The target is a Wadjet protein JetD C-terminal domain-containing protein from Corynebacterium, possibly just one domain of it: MSCTPTERHITYWGDLDAAGFAILNAVRAHFPHTTSLLMDTATVTEFQHLAVPDPGDGSAALTHLSTEEQRAYRLLFTACRLRIEQERIPFAHVNAVIHATLAAA

The starting binder is an antibody Fv: VH: QVQLVQSGAEVKKPGSSVKVSCKASGYDFEDFLIHWVRQAPGQGLEWMGWIDPMFDDIQYNEKFKGRVTITADKSTSTAYMELSSLRSEDTAVYYCARSRGGIDYWGQGTTVTVSS VL: DIQMTQSPSSLSASVGDRVTITCKASQNISDYLAWYQQKPGKAPKSLISSASTLESGVPSRFSGSGSGTDFTLTISSLQPEDFATYFCQQNFGLTRTFGQGTKVEIK

A model of the two together, with the target as the first chain:
Amino acid sequence: MSCTPTERHITYWGDLDAAGFAILNAVRAHFPHTTSLLMDTATVTEFQHLAVPDPGDGSAALTHLSTEEQRAYRLLFTACRLRIEQERIPFAHVNAVIHATLAAA
Amino acid sequence: QVQLVQSGAEVKKPGSSVKVSCKASGYDFEDFLIHWVRQAPGQGLEWMGWIDPMFDDIQYNEKFKGRVTITADKSTSTAYMELSSLRSEDTAVYYCARSRGGIDYWGQGTTVTVSS
Amino acid sequence: DIQMTQSPSSLSASVGDRVTITCKASQNISDYLAWYQQKPGKAPKSLISSASTLESGVPSRFSGSGSGTDFTLTISSLQPEDFATYFCQQNFGLTRTFGQGTKVEIK
Repeated sequence: MSCTPTERHITYWGDLDAAGFAILNAVRAHFPHTTSLLMDTATVTEFQHLAVPDPGDGSAALTHLSTEEQRAYRLLFTACRLRIEQERIPFAHVNAVIHATLAAA
Repeated sequence: QVQLVQSGAEVKKPGSSVKVSCKASGYDFEDFLIHWVRQAPGQGLEWMGWIDPMFDDIQYNEKFKGRVTITADKSTSTAYMELSSLRSEDTAVYYCARSRGGIDYWGQGTTVTVSS
Repeated sequence: DIQMTQSPSSLSASVGDRVTITCKASQNISDYLAWYQQKPGKAPKSLISSASTLESGVPSRFSGSGSGTDFTLTISSLQPEDFATYFCQQNFGLTRTFGQGTKVEIK
């Protein structure tokens, strides 16, 4: 047995909405080294023009989010109750962020 | 009970700055946004920006970006709005307001008069 | 930016009249619209949130309707204390925009 479930690395990229952050929170509860892609305040701010109403419940305490993910979640819930679908983010932007992340690793 | 109490009236010269305070009480300050809204004499309401006191995240109305600075002090439950390079058209009543979604409580307003 | 246009800019009415004020958004804002009442020399007061939800303590003669781009505030039977200026406000997204206001005056 070479690895426990808690040592697995997962990169999660979901919708910027109450449900997407809840999934990230649940995944990180079991896999503490989980990272997120484009689920931060910079992404919310840059792509707010793509946002649509989020009927989800954003009141839940999501204790396994990073500080930056909690800021993005709160921004979406407290300020606007909006969501941004991940596939609406321009592919060139996604690729640039992935390339920057790999270059820094 | 929720209260937002603002600092007193100010008279300023063009080119100077003004800083208005908004002391919150009766609720957990970090749980709500604080907005700043102004109203020139005989005119409508104009949104200037908001701050989230929990993380100091801020959104400004682009019209004021570069002249307005919104801050919060969690230890005193007080929000501040500073407007620089004042002009006569900045003469207005300045309100702070609390929200989670829509605005539910307003400060009493602070009259700022800019005159030479 | 989302533009909010109110009409009319002002109106005159008598006590007991039915008053309708409209607000139009430049884009779909779902039901993310609020209505405020302001009397001279006073801070605004919240009347309606989410297009149609009456705030606590607001008389039932006030009602709001609409979704998307077209919204209405209705006062079913105008009372003396209802002579004021009314503002709509969008709270869709990260910014806020007020309509220019509608002044309701006694005829």

Numbering runs sequentially along each chain. Binder residues are marked VH or VL, and unmarked residues belong to the target. The site combines a helical surface, including Q48, R71, R74, L75, T78 and A79, with loop residues such as P53, R81 and L82. Every structure here, and every gain, loss or tie, is a computational estimate rather than a measurement. Each candidate is built on the incumbent, the best design so far, and compared with it.

Q: VH D52, in CDR-H2, packs against R74 and forms a salt bridge with it. Hypothetically, would VH D52T make predicted binding worse or better?

A: Far worse. The candidate has no reliable modelled pose, and the incumbent stays. Threonine carries no charge, so the likely cost is the lost pairing with the positive arginine.

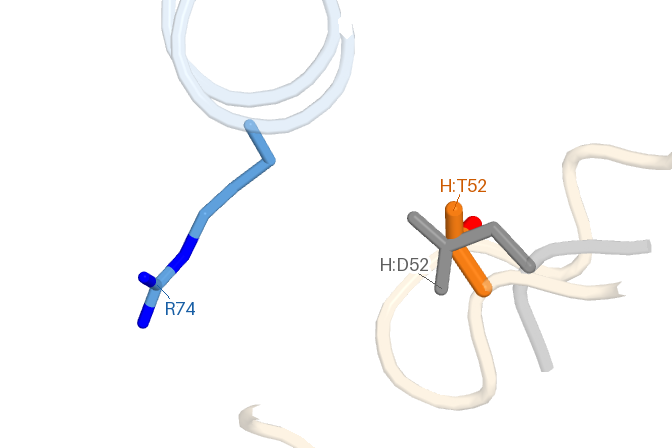
VH D52T beside R74, with the old side chain gray, the new one orange and target residues blue. Throughout, dashed lines are the polar contacts of just the one model drawn; the description keeps to bonds found in a majority of the models.

Q: VH F32, in CDR-H1, only grazes R74. If you tried VH F32Y, what outcome would you anticipate?

A: Essentially no predicted change, so the mutation is not kept. Tyrosine also just brushes R74, while VH F55 loses touch with Q70. The added hydroxyl seems to find nothing useful at this edge of the interface.

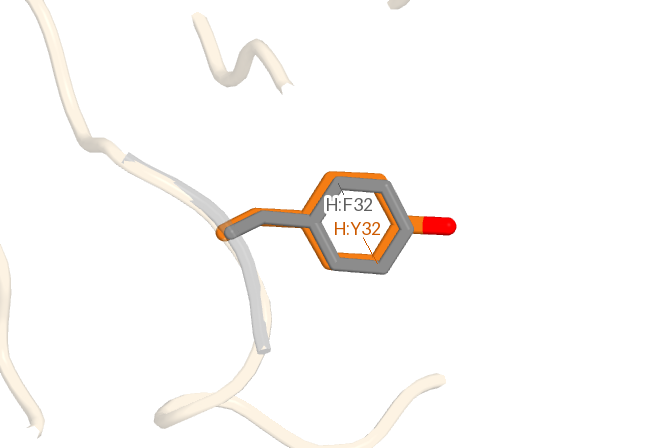
VH F32Y, with no target residue near enough to draw.

Q: VH F55, in CDR-H2, lies against Q70, R71 and R74. Would VH F32Y+F55L help or hurt the interaction?

A: Hurt, by prediction, and no trustworthy pose emerges. Since VH F32Y alone is neutral, suspicion falls on the leucine, at least in this pairing. It may fit those long target side chains less well than the flat ring does.

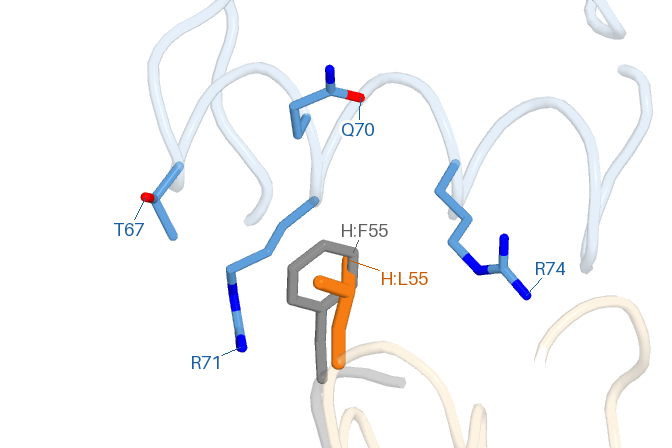
VH F55L with T67, Q70, R71 and R74.

Q: VH D52 pairs with R74, and VL L94, in CDR-L3, rests on Q48 and L75. What would you expect VH D52S + VL L94I to do to binding, if anything?

A: Probably weaken it greatly, and the pose becomes uncertain. The two mutations cannot be separated, but serine, like threonine, gives up the charge facing R74, which is a plausible common cause.

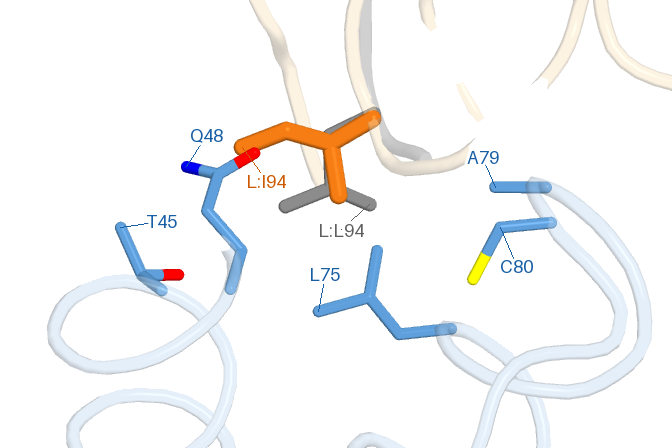
VL L94I, laid onto the earlier design's pose, with T45, Q48, L75, A79 and C80.

Q: VH G101, in CDR-H3, scarcely reaches T78. True or false: VH G101P would outperform the incumbent?

A: True, it is predicted to bind better and becomes the incumbent. Proline packs against A79 and R81. Its ring supplies surface that glycine lacks, and it may also hold the loop in a suitable shape.

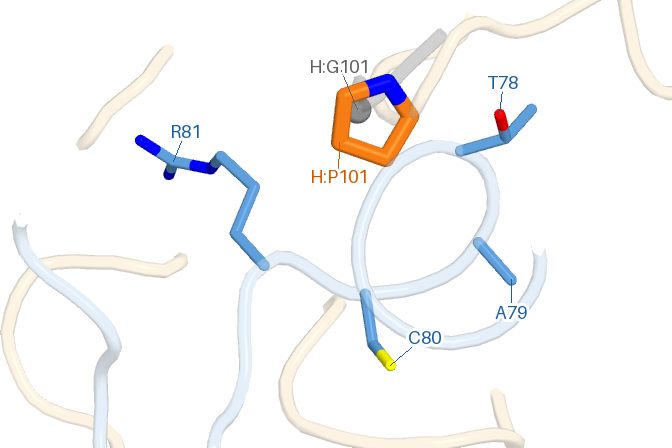
VH G101P with T78, A79, C80 and R81.

Q: VH F55 covers Q70, R71 and R74, while VL S30, in CDR-L1, now only skims P53. Would VH F55I + VL S30F make the binder worse or better?

A: Neither, as modelled, and the incumbent holds. Isoleucine keeps R71 and R74, adding a backbone hydrogen bond to R71, but loses Q70. VL F30 settles on V52 and P53, while VH D52 stops packing on R74 and VL F92 leaves P53. Gains and losses may cancel, though the tie shows that VH 55 need not always be aromatic.

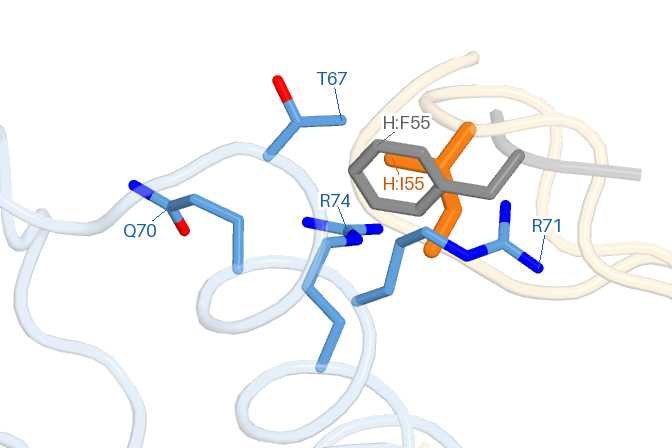
VH F55I with T67, Q70, R71 and R74.

Q: VH L33, in CDR-H1, sits on T78 and A79. VL L94 touches Q48 and L75, with a backbone hydrogen bond to Q48. What would you anticipate from VH L33F + VL L94Y?

A: A predicted improvement, and both mutations carry forward. Phenylalanine keeps T78 and A79. Tyrosine keeps the packing, reaches C80, and trades the Q48 hydrogen bond for one to the L75 backbone. Nearby contacts shift too: VH D57 gains packing on R71 and L75, for instance, while VH W50 loses L75. Larger rings may fill the space along the helix better, but neither mutation can claim the gain alone.

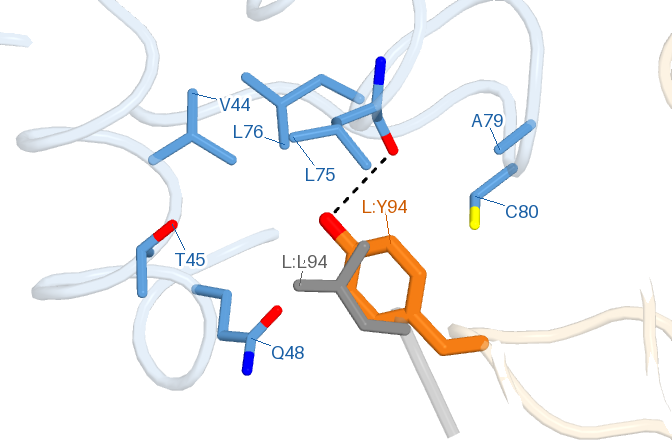
VL L94Y among V44, T45, Q48, L75, L76, A79 and C80.

Q: VH F32 now has no stable contact, VH F33 rests on T78 and A79, and VH F55 spans T67, Q70, R71 and R74. Would VH F32Y+F33Q+F55L help or hurt?

A: Hurt badly, according to the prediction, with no dependable pose. The candidate repeats an unfavorable pair and also puts a polar amide where a ring covers the methyl groups of T78 and A79. Both changes could contribute.

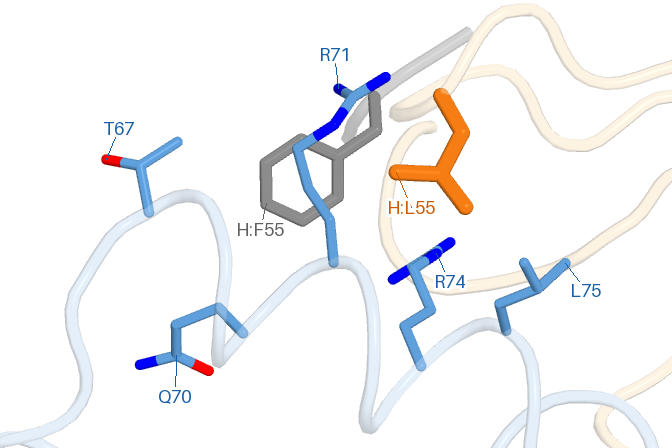
VH F55L with T67, Q70, R71, R74 and L75.

Q: VH E30, in CDR-H1, hydrogen-bonds to R74 through its backbone, and VL F92, in CDR-L3, lies on P53. What do you expect VH E30T + VL F92Y to do to binding strength?

A: Probably nothing, and the incumbent remains. Both contacts survive. That makes chemical sense, since a backbone bond needs no particular side chain and tyrosine still offers P53 a ring.

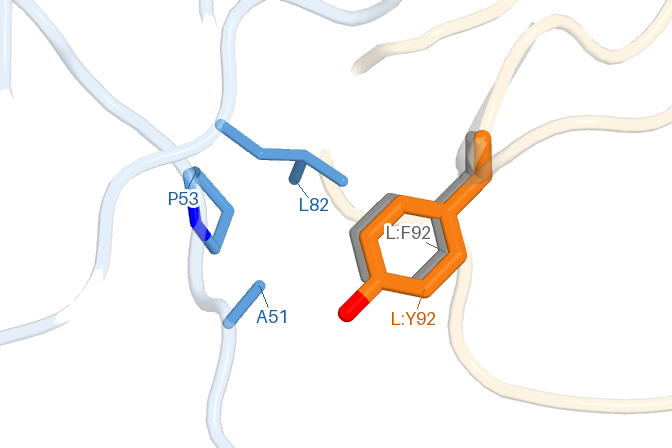
VL F92Y with A51, P53 and L82.

Q: VL Y32, in CDR-L1, packs against P53 and R81 and hydrogen-bonds to the backbones of D54 and R81. True or false: VL Y32Q would beat the incumbent?

A: False, it is predicted to underperform. Glutamine retains only the packing on R81. VL F92 picks up L82, but the VH contacts with Q70 and L75 made by VH M54 and VH D57 lapse, as does that of VH F33 with T78. Tyrosine probably suits these loops because it combines a broad ring with a well-placed hydroxyl.

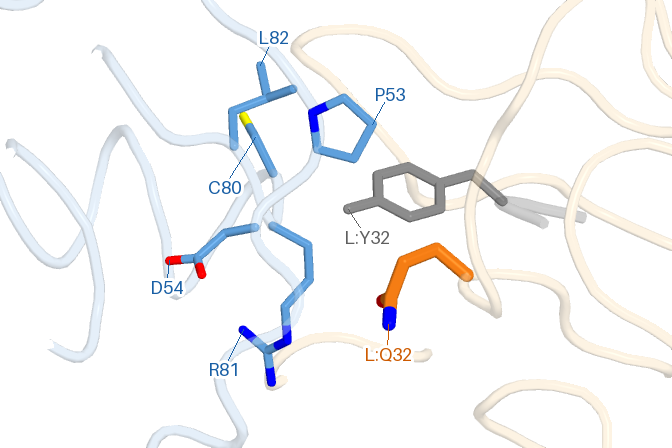
VL Y32Q with P53, D54, C80, R81 and L82.

Q: VH E30 has its backbone bond to R74, VH G102 in CDR-H3 makes no lasting contact, and VL N91 in CDR-L3 hardly meets C80. Would VH E30T+G102E + VL N91Y make binding worse or better?

A: Better, as computed, and all three mutations enter the incumbent. VH E102 forms a salt bridge with R81, VH T30 keeps the backbone bond, and VL Y91 remains marginal at C80. Elsewhere, VL F92 gains L82, while a few contacts fade, including the bond from VL Y32 to D54. The new charge pair is the most appealing explanation, though it is not tested alone.

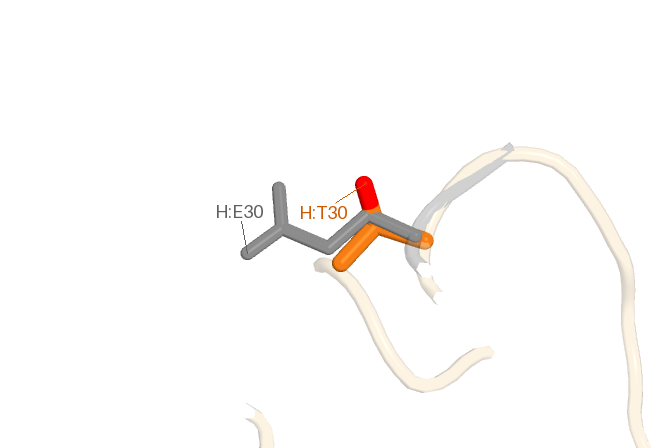
VH E30T, with no target residue within drawing range.

Q: VH F55 lies across T67, Q70, R71 and R74, VH E102 pairs with R81, and VL Y91 brushes C80. If you tried VH F55Q+E102R + VL Y91W, what would you anticipate?

A: A predicted decline, so none is kept. Glutamine holds only R71 and R74, arginine finds no stable partner, and tryptophan merely grazes C80 and R81. VH P101 also loses R81, and VL Y94 its bond to L75. Reversing the charge beside R81 is a likely cost, but reduced packing may share the blame.

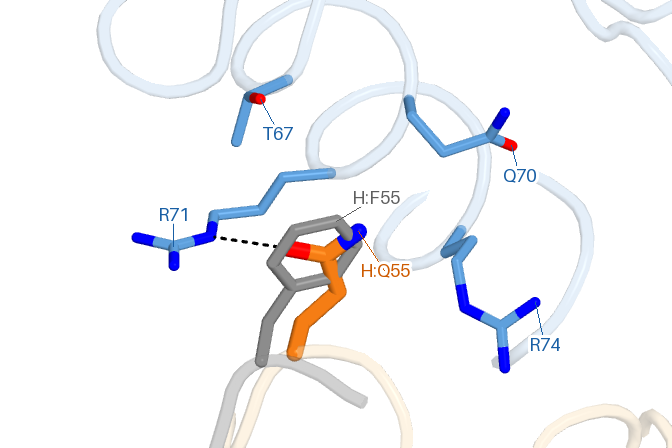
VH F55Q with T67, Q70, R71 and R74.

Q: VH R100, in CDR-H3, leans on T78. Would you expect VH R100I to help or hurt?

A: The prediction is that it hurts, and arginine stays. Yet isoleucine keeps T78 and adds a backbone hydrogen bond to R81. The contacts do not explain this result.

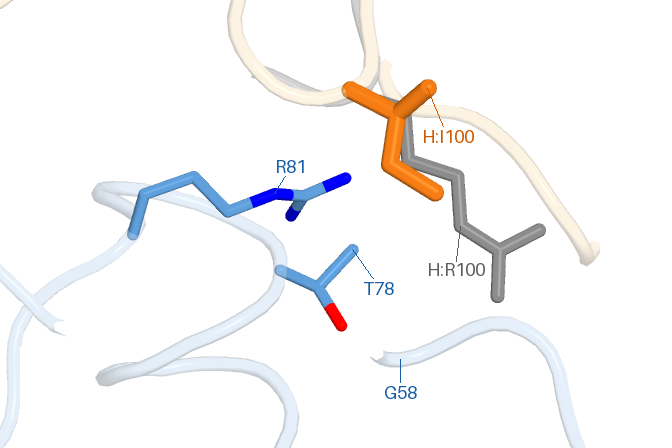
VH R100I with G58, T78 and R81.

Q: VH D52 bridges to R74, VH P101 nestles against A79, C80 and R81, and VL G93, in CDR-L3, just skirts C80 and L82. What would VH D52N+P101T + VL G93V be expected to do to binding?

A: Probably weaken it sharply, leaving no convincing pose. Asparagine resembles aspartate but lacks its charge, which fits the other losses at VH 52. Removing the proline or crowding the glycine position could matter as well.

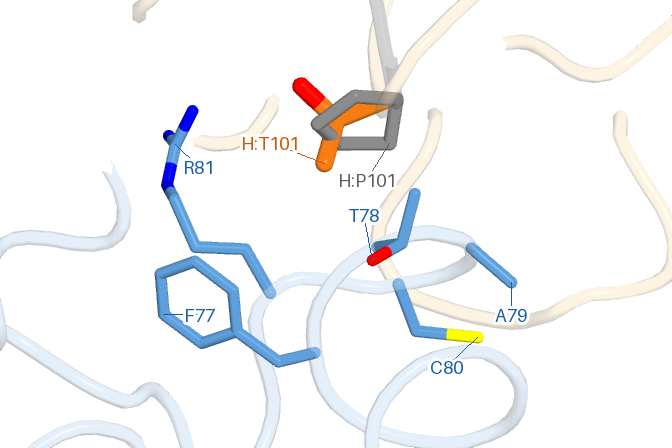
VH P101T, laid onto the earlier design's pose, with F77, T78, A79, C80 and R81.

Q: VL F92 now packs against both P53 and L82. True or false: VL F92Y on its own would outperform the incumbent?

A: False, the two are predicted to tie, and phenylalanine stays. Tyrosine keeps both contacts, suggesting that the ring does the work and the hydroxyl adds little.

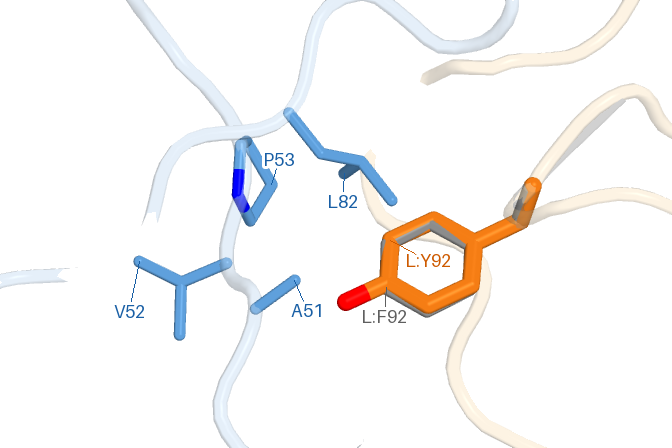
VL F92Y with A51, V52, P53 and L82.

The best design overall carries VH E30T+L33F+G101P+G102E + VL N91Y+L94Y. It has a confidently modelled interface and is predicted to bind far better than the start: VH: QVQLVQSGAEVKKPGSSVKVSCKASGYDFTDFFIHWVRQAPGQGLEWMGWIDPMFDDIQYNEKFKGRVTITADKSTSTAYMELSSLRSEDTAVYYCARSRPEIDYWGQGTTVTVSS VL: DIQMTQSPSSLSASVGDRVTITCKASQNISDYLAWYQQKPGKAPKSLISSASTLESGVPSRFSGSGSGTDFTLTISSLQPEDFATYFCQQYFGYTRTFGQGTKVEIK

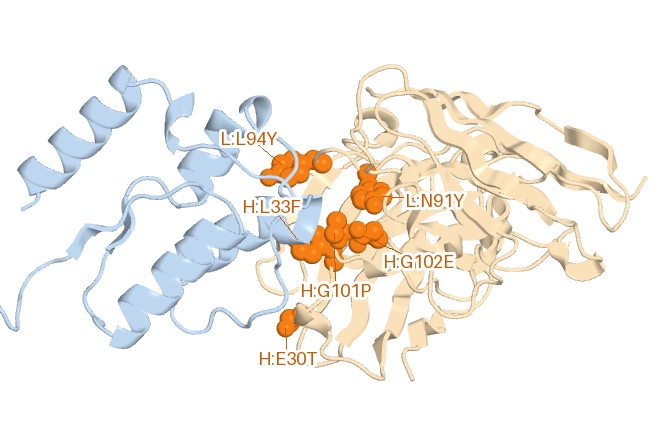
The final complex, with the target pale blue, the binder pale orange and side chains that differ from the start as orange spheres.

What does this target want, then? The predictions favor acidic side chains facing its arginines: VH D52 at R74, VH D57 at R71 and VH E102 at R81. The evidence is strongest for VH D52, since every replacement accompanies a large predicted loss. VH D57 is never varied, and VH E102 changes only in company.

Around those charges, the predictions favor rings. Proline at VH 101, against A79, C80 and R81, is the one gain traced to a single mutation. VH F33 and VL Y94 together improve the predicted fit along the helix, and VL Y32 supplies both packing and hydrogen bonding at the loops. Phenylalanine is the best-supported choice at VH 55, although isoleucine ties in one combination. Phenylalanine and tyrosine serve equally at VL 92 and VH 32, and VH 30 appears to contribute through its backbone.

The predictions argue against neutralizing VH 52, placing glutamine at VL 32 or putting isoleucine at VH 100. Less directly, they discourage a positive charge at VH 102, glutamine at VH 33, and leucine or glutamine at VH 55.